A binder for this site on the YozE SAM-like domain-containing protein from Bacteroidota has a mixed surface to deal with. The site is mostly helical, and its aliphatic and aromatic side chains sit among aspartates and lysines, so covering the greasy parts risks taking water away from charges. The structures and binding outcomes here are all computational predictions, not experimental measurements.

The target sequence is: MDSIVEVLNSIKQRPAMYIGRDSISCLKAFLDGWYFRNPTGVVDTDVMNKFQDWTEKKYSTKSSKSWSDILLYNSQDESKALELFFKDFDEFIDNHKLDG

The starting binder is a 118-residue nanobody: QVQLVESGGGLVQAGGSLRLSCAASRSDAHLLRVGWYRQAPGKQRELVADISLFGRTTYADSVKGRFTIARDNAKNTAYLQMNSLKPEDTAVYYCNAVVLSEDIENLWGQGTQVTVSS

Predicted starting complex, target first:
Amino acid sequence: MDSIVEVLNSIKQRPAMYIGRDSISCLKAFLDGWYFRNPTGVVDTDVMNKFQDWTEKKYSTKSSKSWSDILLYNSQDESKALELFFKDFDEFIDNHKLDG
Amino acid sequence: QVQLVESGGGLVQAGGSLRLSCAASRSDAHLLRVGWYRQAPGKQRELVADISLFGRTTYADSVKGRFTIARDNAKNTAYLQMNSLKPEDTAVYYCNAVVLSEDIENLWGQGTQVTVSS
């Protein structure tokens, strides 16, 4: 898996295989570990930083909460928060379609 | 530098079919979201179809039921299958994509001509 996009697509298709269970907290921990081990992942880190900013604006929250905590708070369920993540990430990417 | 490369355009009789392709010029570039737009002479560019990163699709009313957008993540390519073509579909078709490489970018292809003769 070479990029955040490939990782997220794989997890979406089979969460249990990659993160153990349908949990946004497990996704967050997995991605944090992946970034720690990938020193050339600056571009992928930038994408997730932009997603963090976008999520804070969407849910009108302070920057002290991670995107995973924001979504968990709004969903009150680890599995539903994971579903919301994939919906929101799609929307976040779609907002770039008119940037050029 | 990453570029988007369209292919599959050309001349076709009304009622015929064409399949357009859009690929990134580098294998390490990832198409995140892809849209097809078209522009006929003297008209504004309009969205034809798009597909999100995780597979949600949108179509213009004028092409619903005739055109299908799809993606092949393994080949890093998006397709527009155009069936039951009409002269009114004649236009230059542009691929627009959100692409991840060294950066996240919104890119346009150079366009491919589609001409539907009656």

Numbering runs sequentially along each chain and follows no antibody scheme. Each round makes one substitution in the current lead, which at first is the starting nanobody.

Round 1 tries I104D in CDR3, where the isoleucine rests against target H96. Going by the models, the substitution probably impairs binding. The aspartate lies against target K97 instead, and the whole pose shifts, with binder L53 trading target F89 for I93 and binder V98 leaving target I93. Losing a nonpolar contact with the histidine may be what lets the nanobody slide.

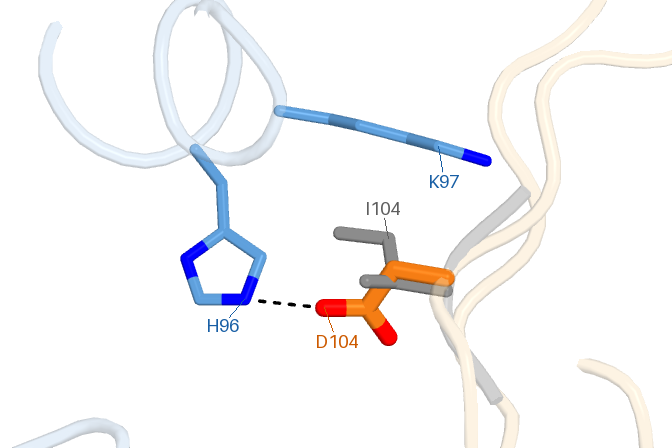
I104D near target H96 and K97, with the old binder laid onto the new pose, the old side chain gray, the new one orange and target residues blue. Each close-up shows one of several predicted models, with close polar atoms joined by dashes; the text goes by what most predictions agree on, which may be fewer bonds.

Round 2 makes F54E in CDR2. The phenylalanine sits among target L8, N9, K12, F86, F89 and D90, and a backbone hydrogen bond links it to D90. When evaluated, the substitution is predicted to hurt binding badly. No reliable pose emerges, plausibly because a carboxylate is costly to bury where a ring met leucine and phenylalanine side chains.

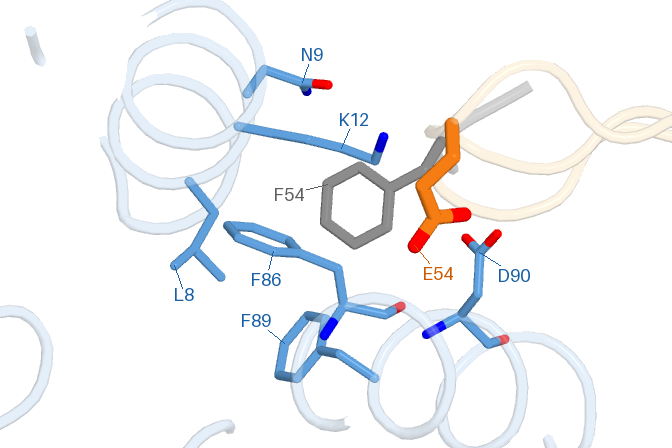
F54E laid onto the earlier pose, with target L8, N9, K12, F86, F89 and D90.

Round 3 tests N106D in CDR3, where the asparagine touches target K97 and hydrogen bonds to the backbone of H96 and K97. The variant is expected to bind about as well as the current lead, and is not kept. The aspartate contacts target H96, K97 and L98 and hydrogen bonds to the L98 backbone, so one small polar group apparently stands in for another.

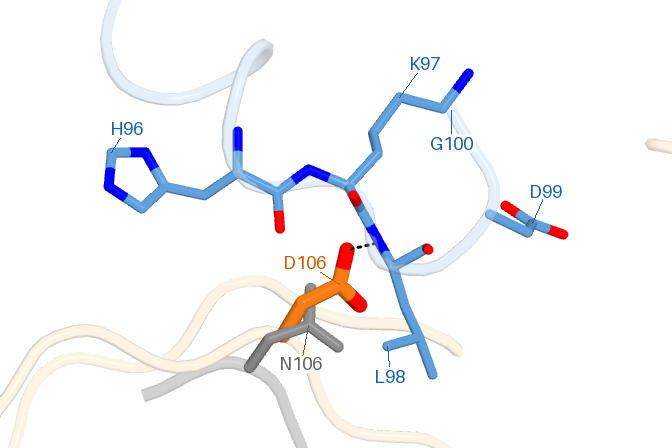
N106D beside the target stretch from H96 to G100.

Round 4 brings S52I to CDR2, replacing a serine that hydrogen bonds to target D90. As modeled, this probably impairs binding severely. The variant cannot be placed on the target with confidence, and a likely reason is that a bulky, branched hydrocarbon makes a poor neighbor for that carboxylate.

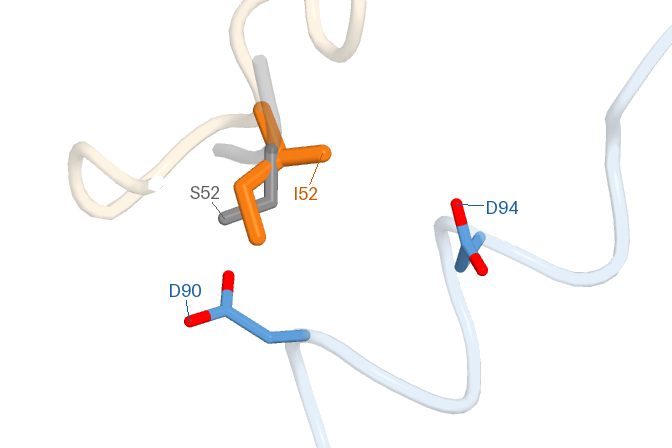
S52I with target D90 and D94.

Round 5 is R33T in CDR1, where the arginine lies against target K97, putting like charges close together. In the computed evaluation, it hurts binding. The threonine still touches K97 and hydrogen bonds to target D94, which looks favorable, so the contacts do not explain the loss. Perhaps such a small side chain covers too little of the helix.

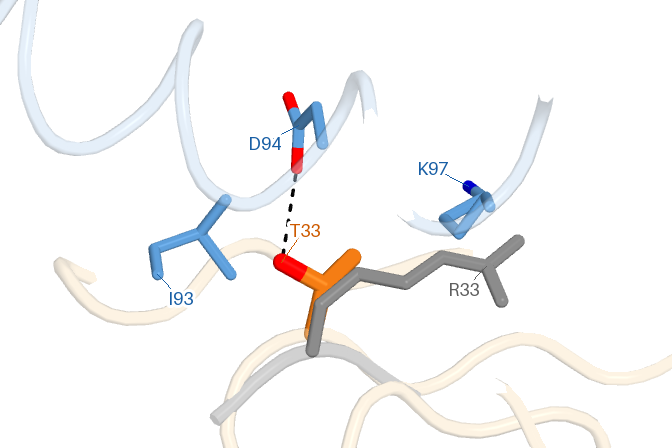
R33T with target I93, D94 and K97.

Round 6 tries L53I in CDR2, where the leucine touches target F89 and has a backbone hydrogen bond with D90. The variant is predicted to bind more avidly than the current lead, and takes its place. The isoleucine contacts target V5, F89, D90 and I93, and its backbone hydrogen bond is now with N9. Binder R33 gains a salt bridge to target D94 and binder I104 reaches target K50, while binder L32 leaves target V5 and binder F54 loses its backbone bond with target D90. Branching closer to the backbone seems to fit better between these helices.

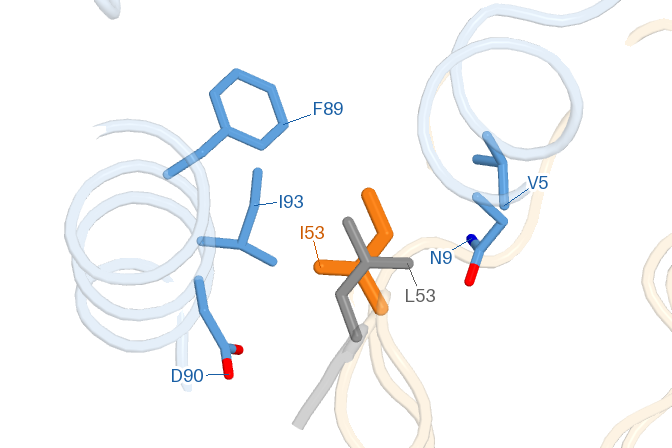
L53I among target V5, N9, F89, D90 and I93.

Round 7 makes S52H in the new lead, where the serine still hydrogen bonds to target D90. The substitution is predicted to weaken binding. The histidine hydrogen bonds to target D90 and D94, and binder I104 picks up target F92, so the contacts offer no clear cause. Taken with S52I, the result suggests that room is limited here.

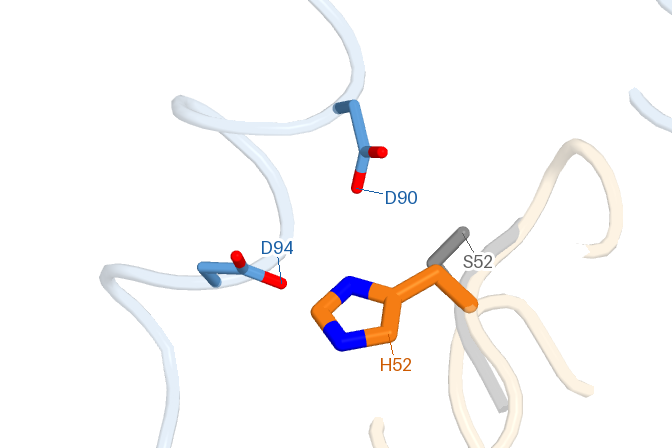
S52H with target D90 and D94.

Round 8 tests N106L. In this lead the asparagine hydrogen bonds to the backbone of target K97 and touches L98. On evaluation, predicted binding falls sharply. The leucine lies along target H96, K97 and L98, but its side chain cannot hydrogen bond, which may leave target backbone groups covered without a partner.

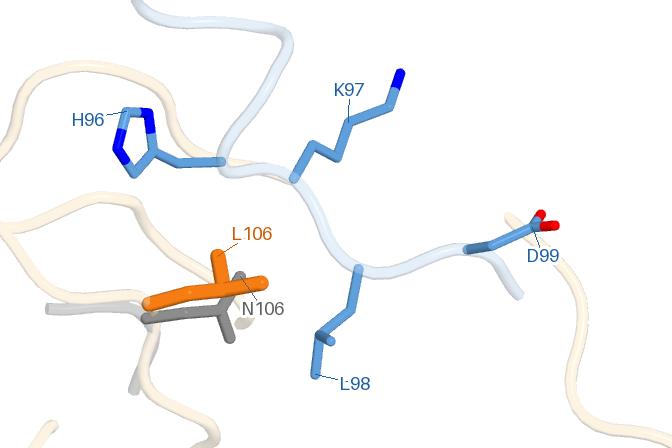
N106L beside target H96, K97, L98 and D99.

Round 9 introduces D50Y in CDR2, at an aspartate with no consistent target contact in the current lead. The variant is expected to bind far less avidly than that lead. The tyrosine touches and hydrogen bonds to target D94, while binder R33 gives up its salt bridge there and bonds to the backbone of target I93 and D94. The large ring may be displacing a better arrangement of charges.

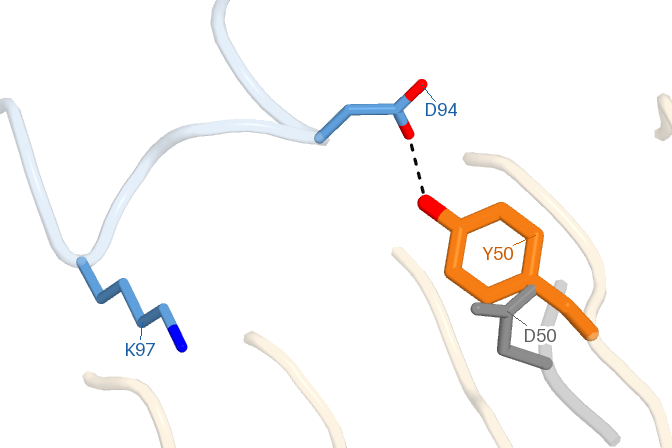
D50Y with target D94 and K97.

Round 10 tries L100V in CDR3, where the leucine leans on target D44 and V47. According to the models, this probably makes no difference to binding, and the leucine stays. The valine keeps only D44, while binder R33 gains contact with target K97. A smaller branched hydrocarbon seems adequate here.

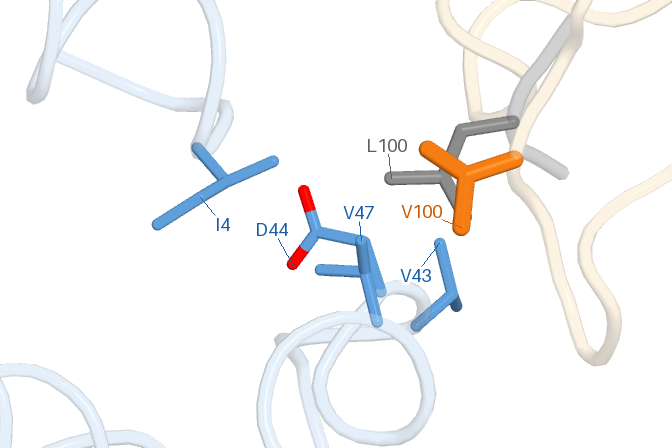
L100V with target I4, V43, D44 and V47.

Round 11 makes S101R, at a CDR3 serine that only grazes target V43. By the computed evaluation it neither helps nor hurts binding, so the lead is unchanged. The arginine also just brushes V43, though binder I104 adds contact with target F92. The position presumably faces mostly solvent.

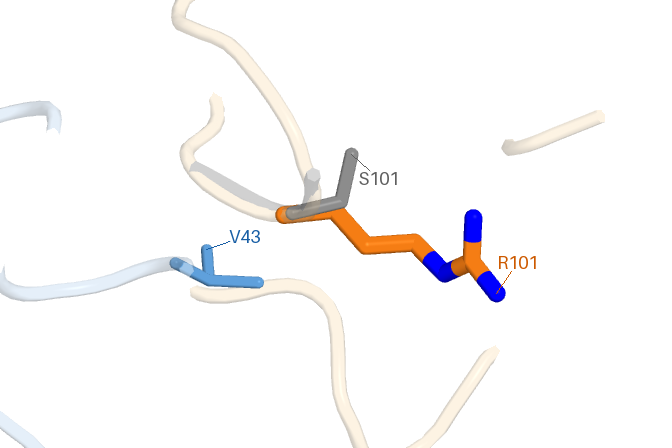
S101R near target V43.

Round 12 tests F54Y, adding a hydroxyl to the ring that sits among target L8, N9, K12, F86, F89 and D90. The variant is predicted to bind much less avidly than the current lead. The tyrosine keeps those neighbors except L8, and binder I53 loses its backbone hydrogen bond with target N9, although CDR1 gains some contacts. The hydroxyl may stop the ring from seating fully in a snug, nonpolar pocket.

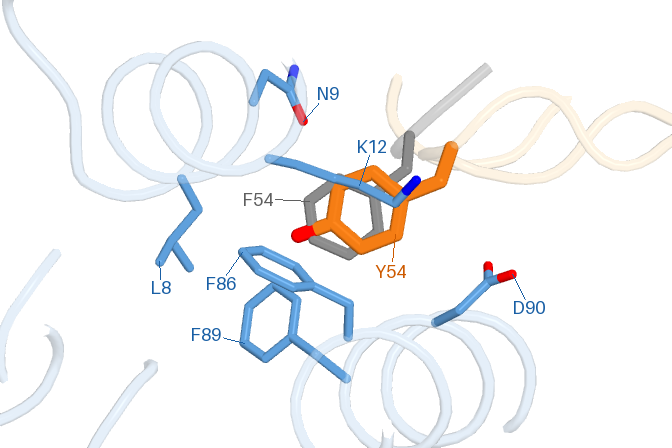
F54Y among target L8, N9, K12, F86, F89 and D90.

Round 13 is N106I, replacing the asparagine that bonds to the backbone of target K97 and rests on L98. It is expected to impair binding greatly. The isoleucine touches target H96 and K97 without a hydrogen bond, and binder I104 loses target K50. Since aspartate is tolerated and leucine is not, the common thread appears to be a need for a polar group near this backbone.

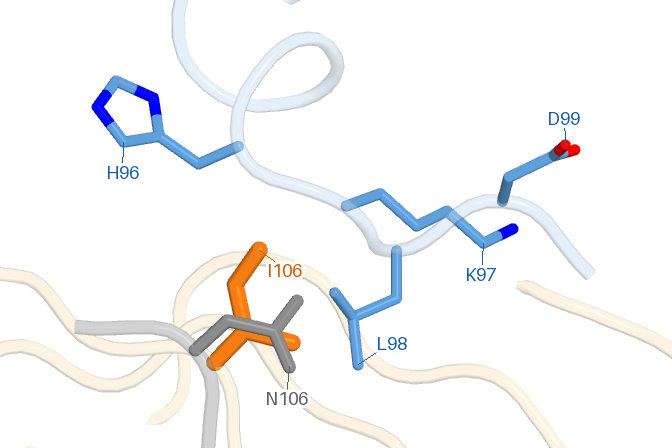
N106I beside target H96, K97, L98 and D99.

Round 14 tries L100K, at the leucine that contacts target D44 and V47. The evaluation predicts a large loss of binding. The lysine keeps only V47 and forms no salt bridge with nearby target D44 or D46. A long, flexible, charged chain is probably a poor replacement for compact hydrocarbon.

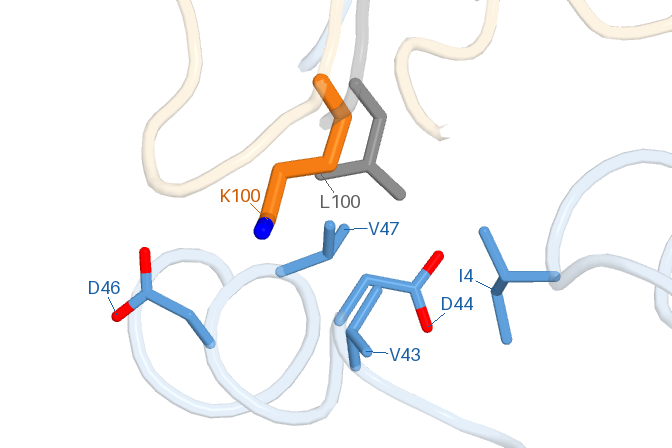
L100K with target I4, V43, D44, D46 and V47.

Round 15 makes F54T, removing the ring from its place among target L8, N9, K12, F86, F89 and D90. The variant is expected to bind far less avidly than the current lead. It has no dependable modeled pose, presumably because threonine is too small and polar to fill that space.

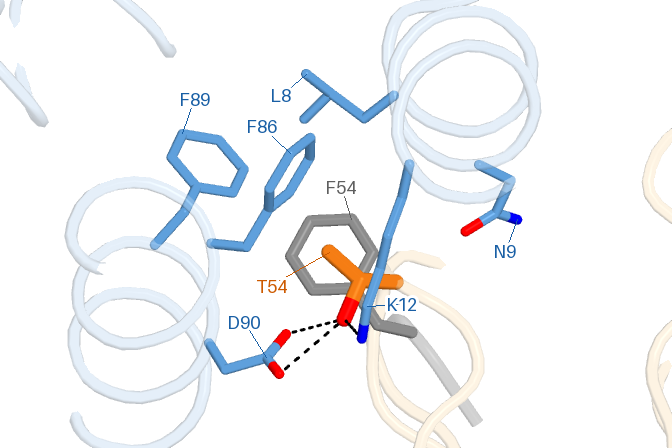
F54T with target L8, N9, K12, F86, F89 and D90.

Round 16 tests R56N in CDR2, where the arginine forms salt bridges with target D90 and D94. As modeled, the substitution probably impairs binding. The asparagine hardly reaches D90, and binder S52 loses its hydrogen bond there. New salt bridges join binder R33 to target D90 and binder D50 to target K97, but they apparently cannot replace a long cation spanning the aspartates.

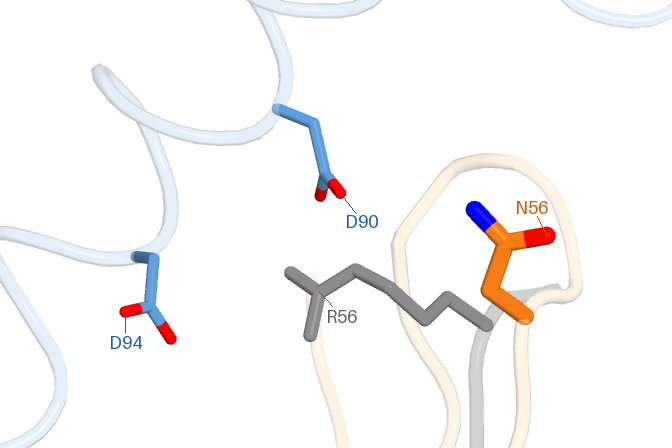
R56N with target D90 and D94.

Round 17 introduces R33I, at an arginine that now lies against target D94 and forms a salt bridge with it. When evaluated, it is predicted to help binding, and the variant becomes the current lead. The isoleucine covers target I93, D94 and K97, and binder D50 gains a salt bridge to that lysine. Binder V98 trades target I93 for K97, and binder S52 loses its hydrogen bond to target D90. Isoleucine plausibly supplies nonpolar bulk that threonine lacks while removing a positive charge near the lysine, though R33T was tried before L53I, so the comparison is imperfect.

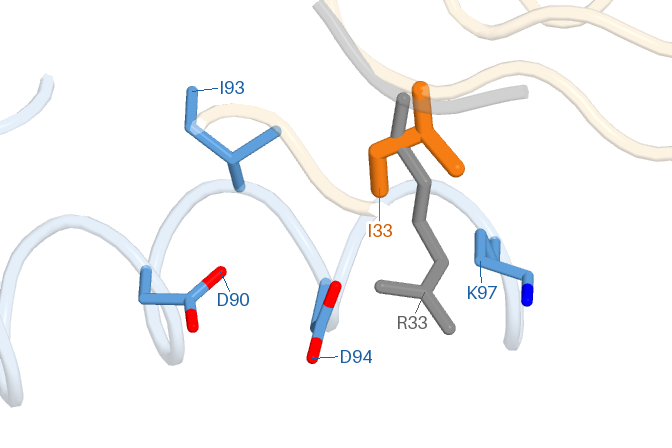
R33I with target D90, I93, D94 and K97.

Round 18 makes L100M, where the leucine now rests on target V43 and V47. The variant is predicted to bind far less avidly than the current lead. The methionine touches target D44 and V47, binder N106 gains a hydrogen bond to the backbone of target K97, and binder D103 is no longer close to the like charge of target D46. These contacts do not explain so large a drop, although the lysine and valine results also point toward a preference for compact, branched side chains.

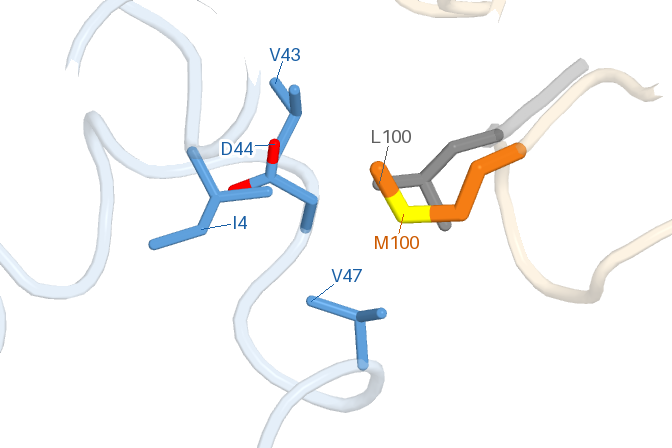
L100M with target I4, V43, D44 and V47.

The best design overall carries L53I and R33I. It is predicted to bind far better than the starting nanobody, and its interface is modeled with confidence.

Its sequence is: QVQLVESGGGLVQAGGSLRLSCAASRSDAHLLIVGWYRQAPGKQRELVADISIFGRTTYADSVKGRFTIARDNAKNTAYLQMNSLKPEDTAVYYCNAVVLSEDIENLWGQGTQVTVSS

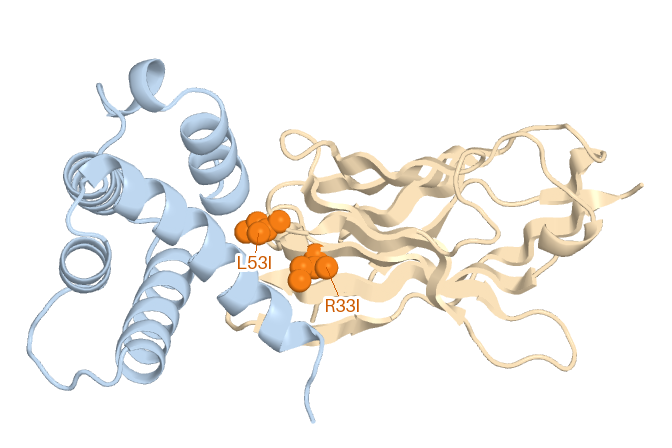
The whole final complex, with the target pale blue, the binder pale orange and the side chains from R33I and L53I as orange spheres.

For this target, the predictions favor a closely fitted hydrophobic center. Binder position 54 wants phenylalanine against target L8, F86 and F89, and even tyrosine is a poor substitute. Isoleucine is preferred at binder position 53, against target V5 and F89, and at binder position 33, across target I93, D94 and K97.

Around that center, they favor complementary charges, with binder R56 facing target D90 and D94 and binder D50 facing target K97. Binder position 52 does best kept small, even though its hydrogen bond is absent from the best design. In CDR3, the models prefer leucine or valine at 100, nonpolar isoleucine at 104 against target H96, and asparagine or aspartate at 106 near the target backbone, while 101 appears tolerant.

On the binder, the predictions argue against extra bulk at 50 or 52, polar groups at 54, a short neutral residue at 56, long flexible chains at 100, a carboxylate at 104 and aliphatic side chains at 106.